# Designing a minibinder against an antibiotic biosynthesis monooxygenase

The target is an antibiotic biosynthesis monooxygenase from Parafrankia sp. EUN1f.

Target sequence: MSSVIIVHYKVKPGFEEHVAHSLARMVEPTRAEPGNLAYNVCRSPQDPAVFAIYEEYVDAAAVTAHASSDYFEHWLKNETLPYLEERRRHDLVAL

Starting binder sequence: SNKNYSEEDKKKTLEFLKEFLPLIKELIKKVKSPLVRRILEIYYLGFKRRANNVSIVIHNARELIKILKKLAPEHAEIIDKMEKAFNKLMKALQ

Predicted complex (target, then binder):
């Protein structure tokens, strides 16, 4: 069964466009991963600080490969996470 | 990135894969971690599926080498051979 990750972010006031840029930089390299099946970065039309990401991978090893990448460390860990007010993650399997 | 590559660049990339893929197969046999072995298998199949896309091959080769340095540093000798093959490709594509 494929691994699904759904994340919700609330960005700190003043950093909304910084995080939007950083998350946009994740899309192409993540979708190029042989184990990635989907990577959709979404932003609320009502609240510019609210983002969601839908991710799908062939299995848990593919998730680990994604999390071990340099672009994950740079754009997600260093340029996104420090600017979040709230973060929630759901680790799921596709039925 | 979306760089356009020539037919000559595609040939150079295929020659690279003739060197790189056997090194991945060697690691698959040697690694003790089922997690690392599965990552290697995913990447091996990915390289075979996308062998004609130079940008994808470059991206995935660079990232696989970095992943292996983090997750399988005990196999540095093979990883170094992989990196040398990759650096040779990157020089040839200049």
């Amino acid at each position: 069964m494929s691994s699904v990750i759904i994340v919700h972010y609330k960005v700190k006031p003043g950093f909304e466009e910084h995080v939007a840029h950083s998350l946009a930089r994740m899309v192409e390299p993540t979708r190029a991963e042989p184990g990635n099946l989907a990577y959709n970065v979404c932003r609320s039309p009502q609240d510019p600080a609210v983002f969601a990401i839908y991710e799908e991978y062939v299995d848990a090893a593919a998730v680990t490969a994604h999390a071990s990448s340099d672009y994950f460390e740079h754009w997600l860990k260093n340029e996104t996470l420090p600017y979040l007010e709230e973060r929630r993650r759901h680790d799921l399997v596709a039925l | 990135s979306n760089k356009n590559y020539s037919e000559e660049d595609k040939k150079k990339t295929l020659e690279f894969l003739k060197e790189f893929l056997p090194l991945i197969k060697e690691l698959i046999k040697k690694v003790k971690s089922p997690l690392v072995r599965r990552i290697l298998e995913i990447y091996y199949l990915g390289f075979k599926r996308r062998a004609n896309n130079v940008s994808i091959v470059i991206h995935n080769a660079r990232e696989l080498i970095k992943i292996l340095k983090k997750l399988a540093p005990e196999h540095a000798e093979i990883i170094d051979k992989m990196e040398k093959a990759f650096n040779k490709l990157m020089k040839a594509l200049q």

All the structures and binding effects described here come from computation, and none has been measured.

1. The first variant changes L to V at position 35, in the binder's second helix. The computed result is tighter binding to the target. L35 rests against A61 and T64 on a target helix, and V35 touches the same residues, so the contacts alone do not explain the gain. One possibility is that valine, which is shorter and branches closer to the backbone, fits these small side chains more neatly. This variant becomes the working design.

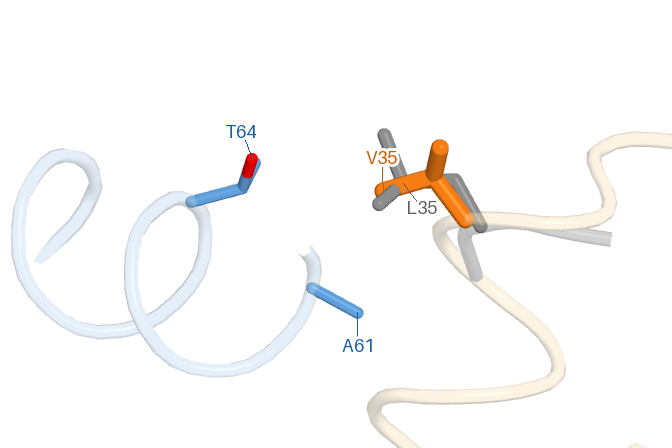
L to V at binder position 35 beside target A61 and T64, with the old side chain in gray, the new one in orange and target residues in blue. Dashes in these pictures mark polar contacts in a single prediction; the text follows the consensus of the predictions, so the two can differ.

2. The next mutation is Y to H at position 44, also in helix 2. Modeling suggests that the binder retains about the same affinity. Neither ring makes a lasting contact with the target, which probably explains why the exchange matters so little. The working design keeps Y44.

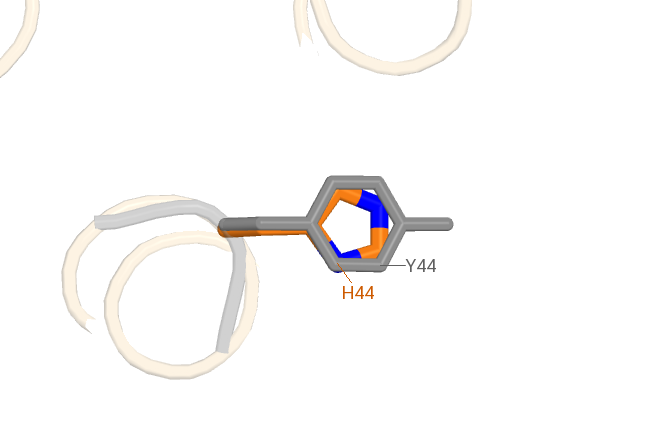
Y to H at binder position 44, with no target residue near enough to be drawn.

3. This variant changes R to L at position 38, in helix 2. Against the working design, predicted binding is far weaker. R38 lies along the target's D59 and A61 and forms a salt bridge with D59, a loop residue. Leucine has no charge to offer that carboxylate, and the variant cannot be placed on the target with confidence, so its contacts are unknown. The arginine may be an anchor for the whole interface, and it stays.

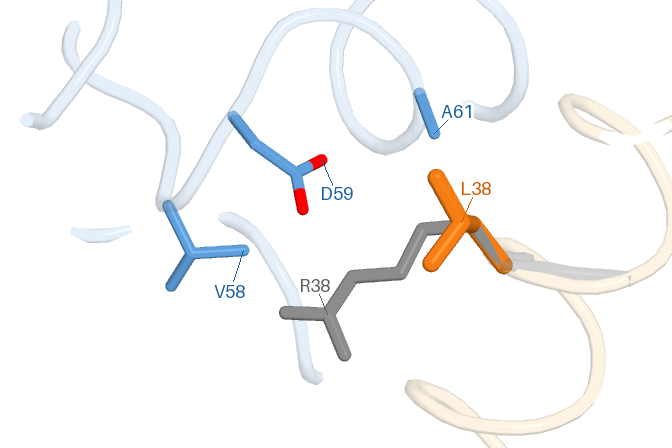
R to L at binder position 38, with target V58, D59 and A61.

4. Returning to position 35, this variant changes V to K. The calculation gives much weaker binding. K35 still touches the target's A61 and T64, but neither can balance a positive charge. The likely cost is that of drawing a long, charged side chain partly out of water, a reminder that the same neighbors can suit one residue and penalize another. V35 remains.

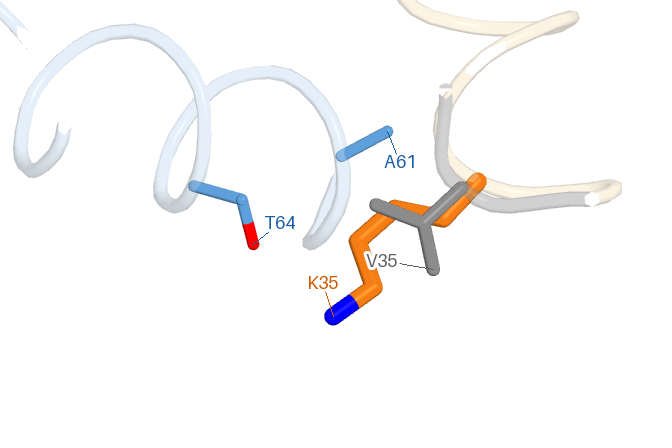
V to K at binder position 35, with target A61 and T64.

5. In the binder's third helix, the mutation is E to Q at position 63. Modeling suggests that the binder gains affinity. E63 lies against the target's Y71. Q63 keeps that contact and adds hydrogen bonds to the target's D70, including its backbone, although the binder's K70 loses its salt bridge with that aspartate. Glutamine is nearly the same shape as glutamate, but it is neutral and can donate hydrogen bonds, so it plausibly turns a repulsion from D70 into an attraction. The working design now carries V35 and Q63.

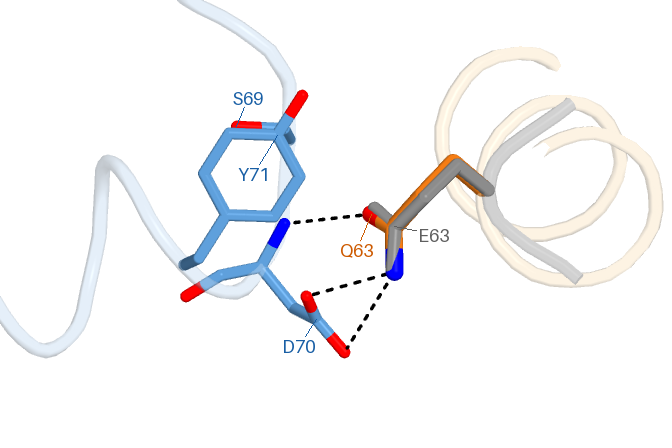
E to Q at binder position 63, with target S69, D70 and Y71.

6. This variant changes R to Y at position 38. Compared with the working design, it is predicted to bind far more weakly. Y38 touches the target's A61 but loses the contact and salt bridge with D59. Elsewhere, the binder's N60 comes to touch the target's P34, which evidently does not compensate. Both leucine and tyrosine lack arginine's charge, strengthening the inference that the pairing with D59 matters. R38 is kept.

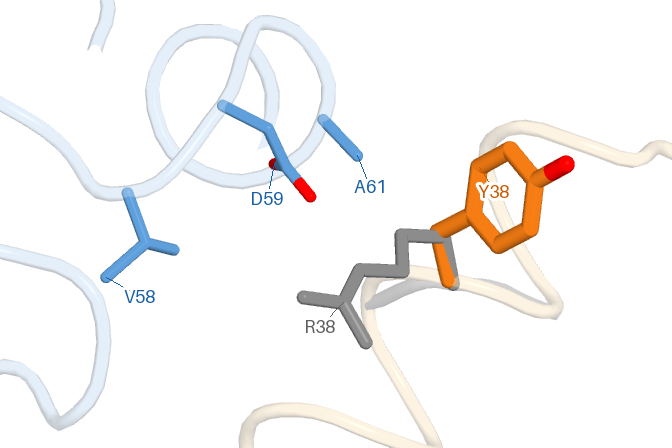
R to Y at binder position 38, with target V58, D59 and A61.

7. The mutation here is K to V at position 66, in helix 3. Computed binding is tighter. K66 forms a salt bridge with the target's D70, whereas V66 simply rests against that residue. The lost bridge does not explain a gain, but an exposed ion pair can be worth little once the costs of shedding water and restraining a flexible lysine are paid. The contrast with position 38 suggests that each salt bridge needs its own test. V66 joins V35 and Q63 in the working design.

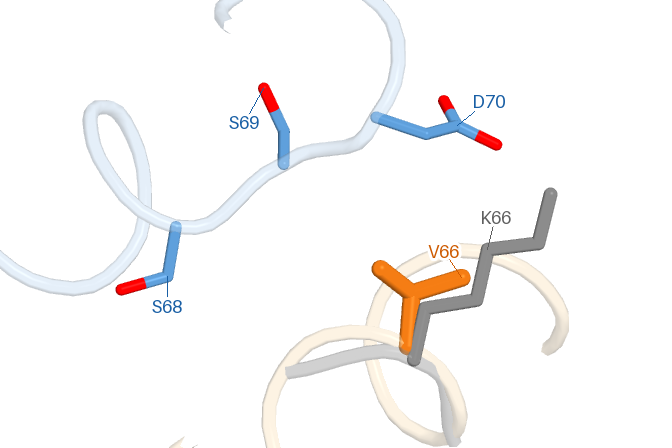
K to V at binder position 66, with target S68, S69 and D70.

8. Further along helix 3, this variant changes L to M at position 71. In the model, the binder holds roughly the same affinity. L71 touches the target's S68, while M71 reaches T64 instead. One nonpolar side chain seems to replace another, trading a modest contact for one of similar value. The working design keeps L71.

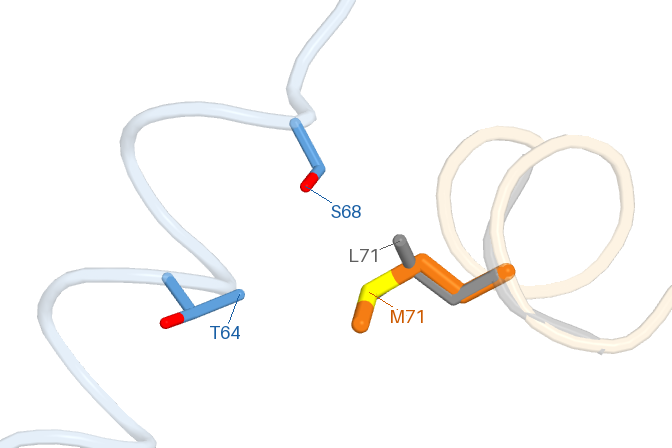
L to M at binder position 71, with target T64 and S68.

9. Back in helix 2, the mutation is Y to W at position 43. Set beside the working design, predicted binding is about equivalent. Y43 lies against P34 in a target loop, and proline rings often pair well with aromatic ones. W43 preserves this contact and extends to the target's A65, while the binder's N60 also meets P34. The extra surface brings no clear benefit, perhaps because tyrosine already covers what matters. Y43 stays.

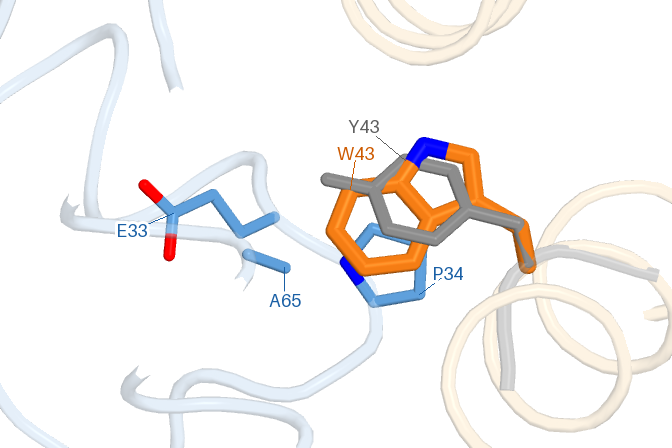
Y to W at binder position 43, with target E33, P34 and A65.

10. This variant changes V to F at position 66. The computation shows essentially unaltered binding. V66 touches only the target's D70, and the larger F66 spreads over S68 and S69 as well. Meanwhile, the binder's K70 loses its hydrogen bond to the backbone of S68. These changes may cancel, or this polar surface may offer little to a large nonpolar ring. V66 is retained.

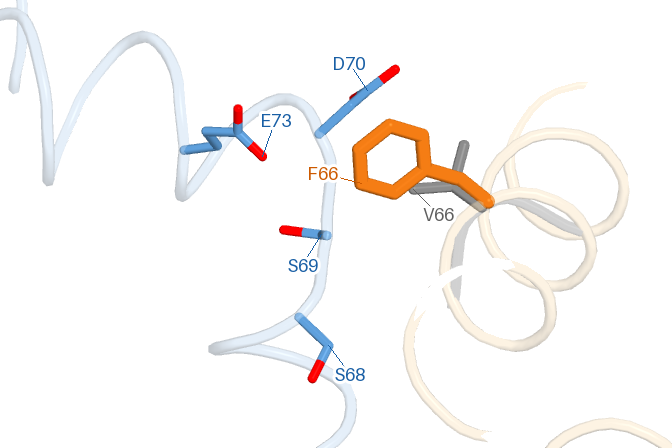
V to F at binder position 66, with target S68, S69, D70 and E73.

11. Next comes I to K at position 67, in helix 3. Modeling suggests that the binder loses affinity. I67 sits against the target's A65 and S68, and K67 keeps these contacts while adding a hydrogen bond to the backbone of A65. That bond probably cannot repay the cost of putting a charge where a nonpolar side chain fits, much as with lysine at position 35. The working design keeps I67.

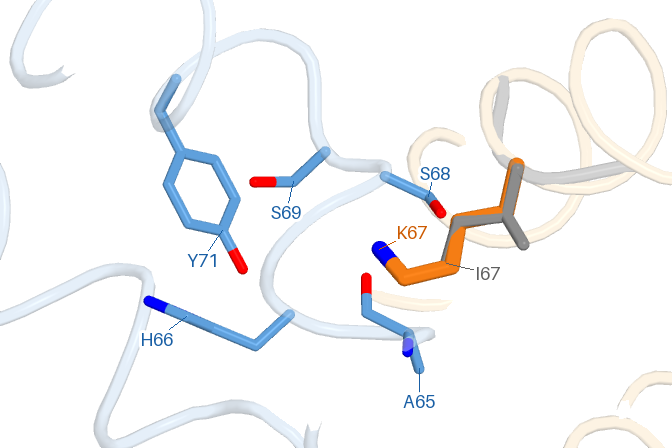
I to K at binder position 67, with target A65, H66, S68, S69 and Y71.

12. This variant changes I to T at position 39, in helix 2. Relative to the working design, predicted binding is weaker. I39 nestles against A61, T64 and A65 on the target helix. T39 gives up this packing for a hydrogen bond to the backbone of A61, and the binder's I56 also loses touch with the target's A32. A hydroxyl group appears to be a poor substitute for nonpolar surface here, so I39 stays.

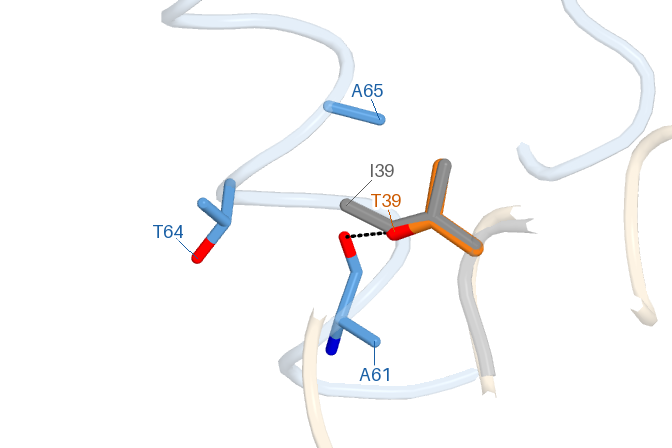
I to T at binder position 39, with target A61, T64 and A65.

13. The mutation is now Y to D at position 43. Computed binding is weaker. D43 still touches the target's P34, and the binder's N60 gains a contact there too, but binder residues I42 and V66 lose their contacts with target A62 and D70, respectively. Aspartate offers proline no broad ring face and brings a negative charge near the target's E33, either of which could unsettle the fit. Given the result with tryptophan, an aromatic residue seems preferable, and Y43 is kept.

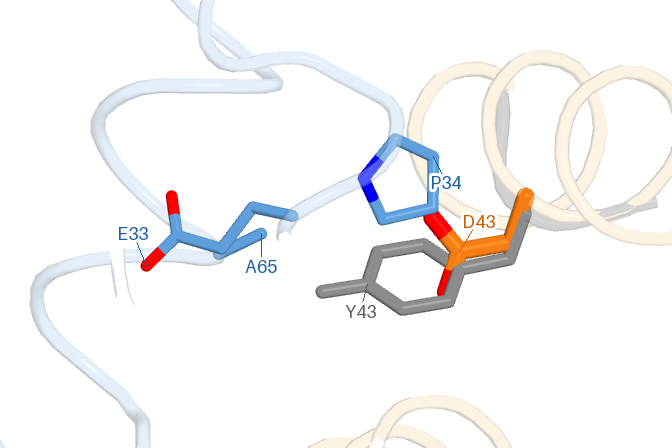
Y to D at binder position 43, with target E33, P34 and A65.

14. This variant changes I to D at position 39. Modeling points to a large loss of affinity. No reliable bound arrangement emerges, so there are no new contacts to interpret. In isoleucine's place, aspartate would press a carboxylate against the target's A61, T64 and A65 with no countercharge among them. This would plausibly cost more than threonine's neutral hydroxyl does. I39 remains.

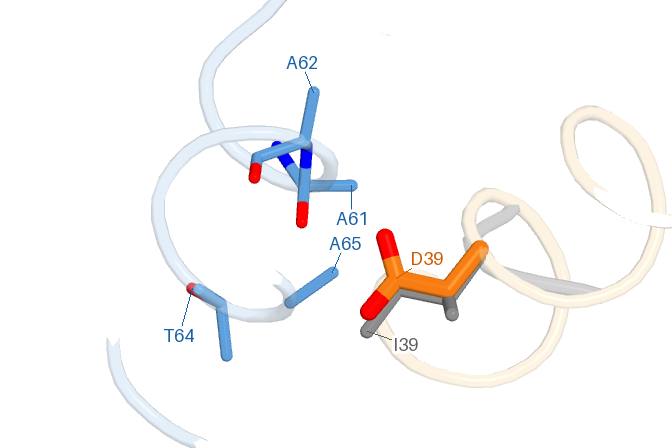
I to D at binder position 39, with the variant laid onto the earlier design's pose beside target A61, A62, T64 and A65.

15. The next variant changes V to I at position 35. Against the working design, predicted binding is about the same. I35 touches the target's A61 and T64, just as V35 does. Isoleucine is as large as the original leucine but branches at the beta carbon like valine, so shape may count for more than size at this position. The working design keeps V35.

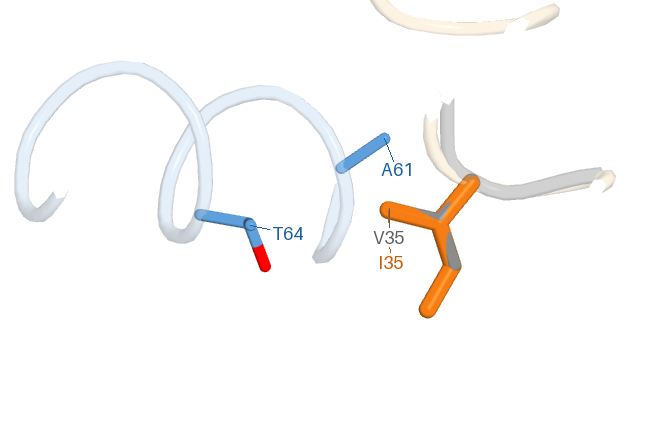
V to I at binder position 35, with target A61 and T64.

16. In helix 3, the mutation is N to Q at position 60. Computed binding is practically unchanged. N60 forms a hydrogen bond to the backbone of the target's A32, and the longer Q60 keeps it while also touching P34. Either amide seems able to do the job, and the added contact makes no evident difference. N60 stays.

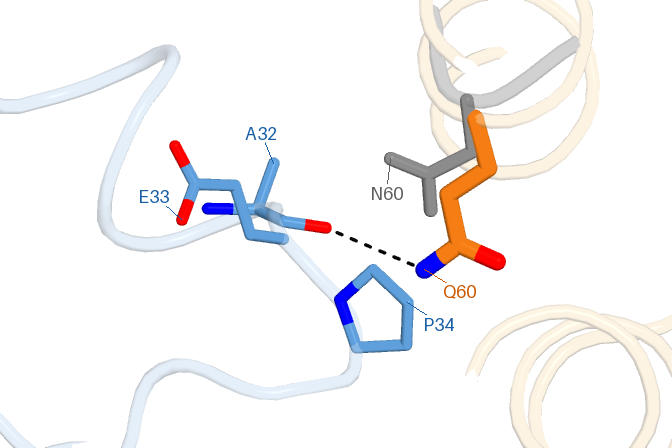
N to Q at binder position 60, with target A32, E33 and P34.

17. This variant changes I to V at position 39. Modeling suggests that the binder keeps about the same affinity. V39 still rests on the target's A61 and A65 but no longer reaches T64. Valine is close to threonine in size and shape, so the earlier predicted loss with threonine probably reflects polarity more than a shorter side chain. The working design keeps I39.

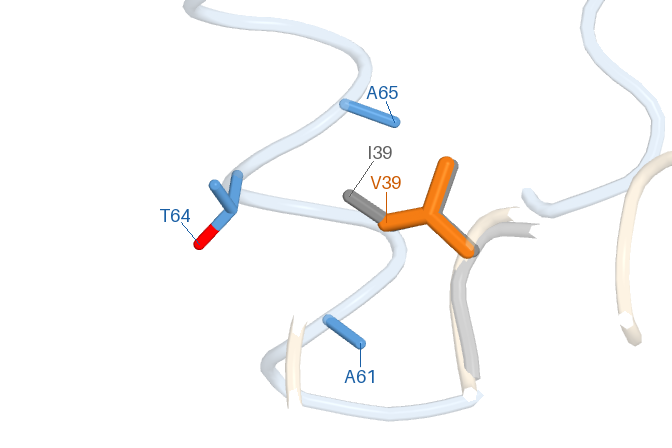
I to V at binder position 39, with target A61, T64 and A65.

The best design overall is the one reached in variant 7, carrying L to V at position 35, E to Q at position 63 and K to V at position 66. It is predicted to bind far better than the starting design, and its interface is modeled with confidence.

Final binder sequence: SNKNYSEEDKKKTLEFLKEFLPLIKELIKKVKSPVVRRILEIYYLGFKRRANNVSIVIHNARQLIVILKKLAPEHAEIIDKMEKAFNKLMKALQ

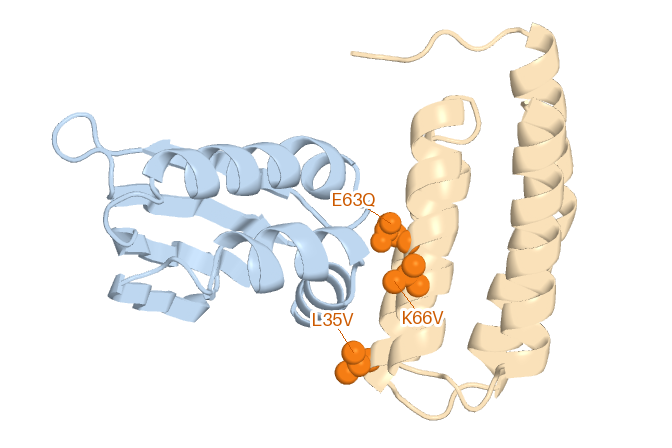
The whole final complex, with the target in pale blue, the binder in pale orange and the side chains that differ from the start as orange spheres.

Against this target, the predictions favor nonpolar side chains along the helical surface formed by its A61, T64, A65 and S68. On the binder, that means valine or isoleucine at positions 35 and 39, isoleucine at 67, and leucine or methionine at 71. Beside this patch, they favor arginine at binder position 38 to pair with the target's D59, and an aromatic ring at 43 against its P34.

Near the target's D70, the predictions favor neutral residues at binder positions 63 and 66: glutamine to form hydrogen bonds at the first, and valine or phenylalanine at the second. Either asparagine or glutamine serves at 60, facing the backbone of the target's A32. The binder's I42, I56, H59 and K70 also contact the target, but they are never varied, so their preferences remain unknown.

The changes to avoid, according to the predictions, are removing R38, placing a charge at binder positions 35, 39, 43 or 67, and making position 39 polar. Larger side chains at 43, 60 and 66 touch more of the target without a clear predicted gain, so the chemistry of a contact appears to matter more than its extent.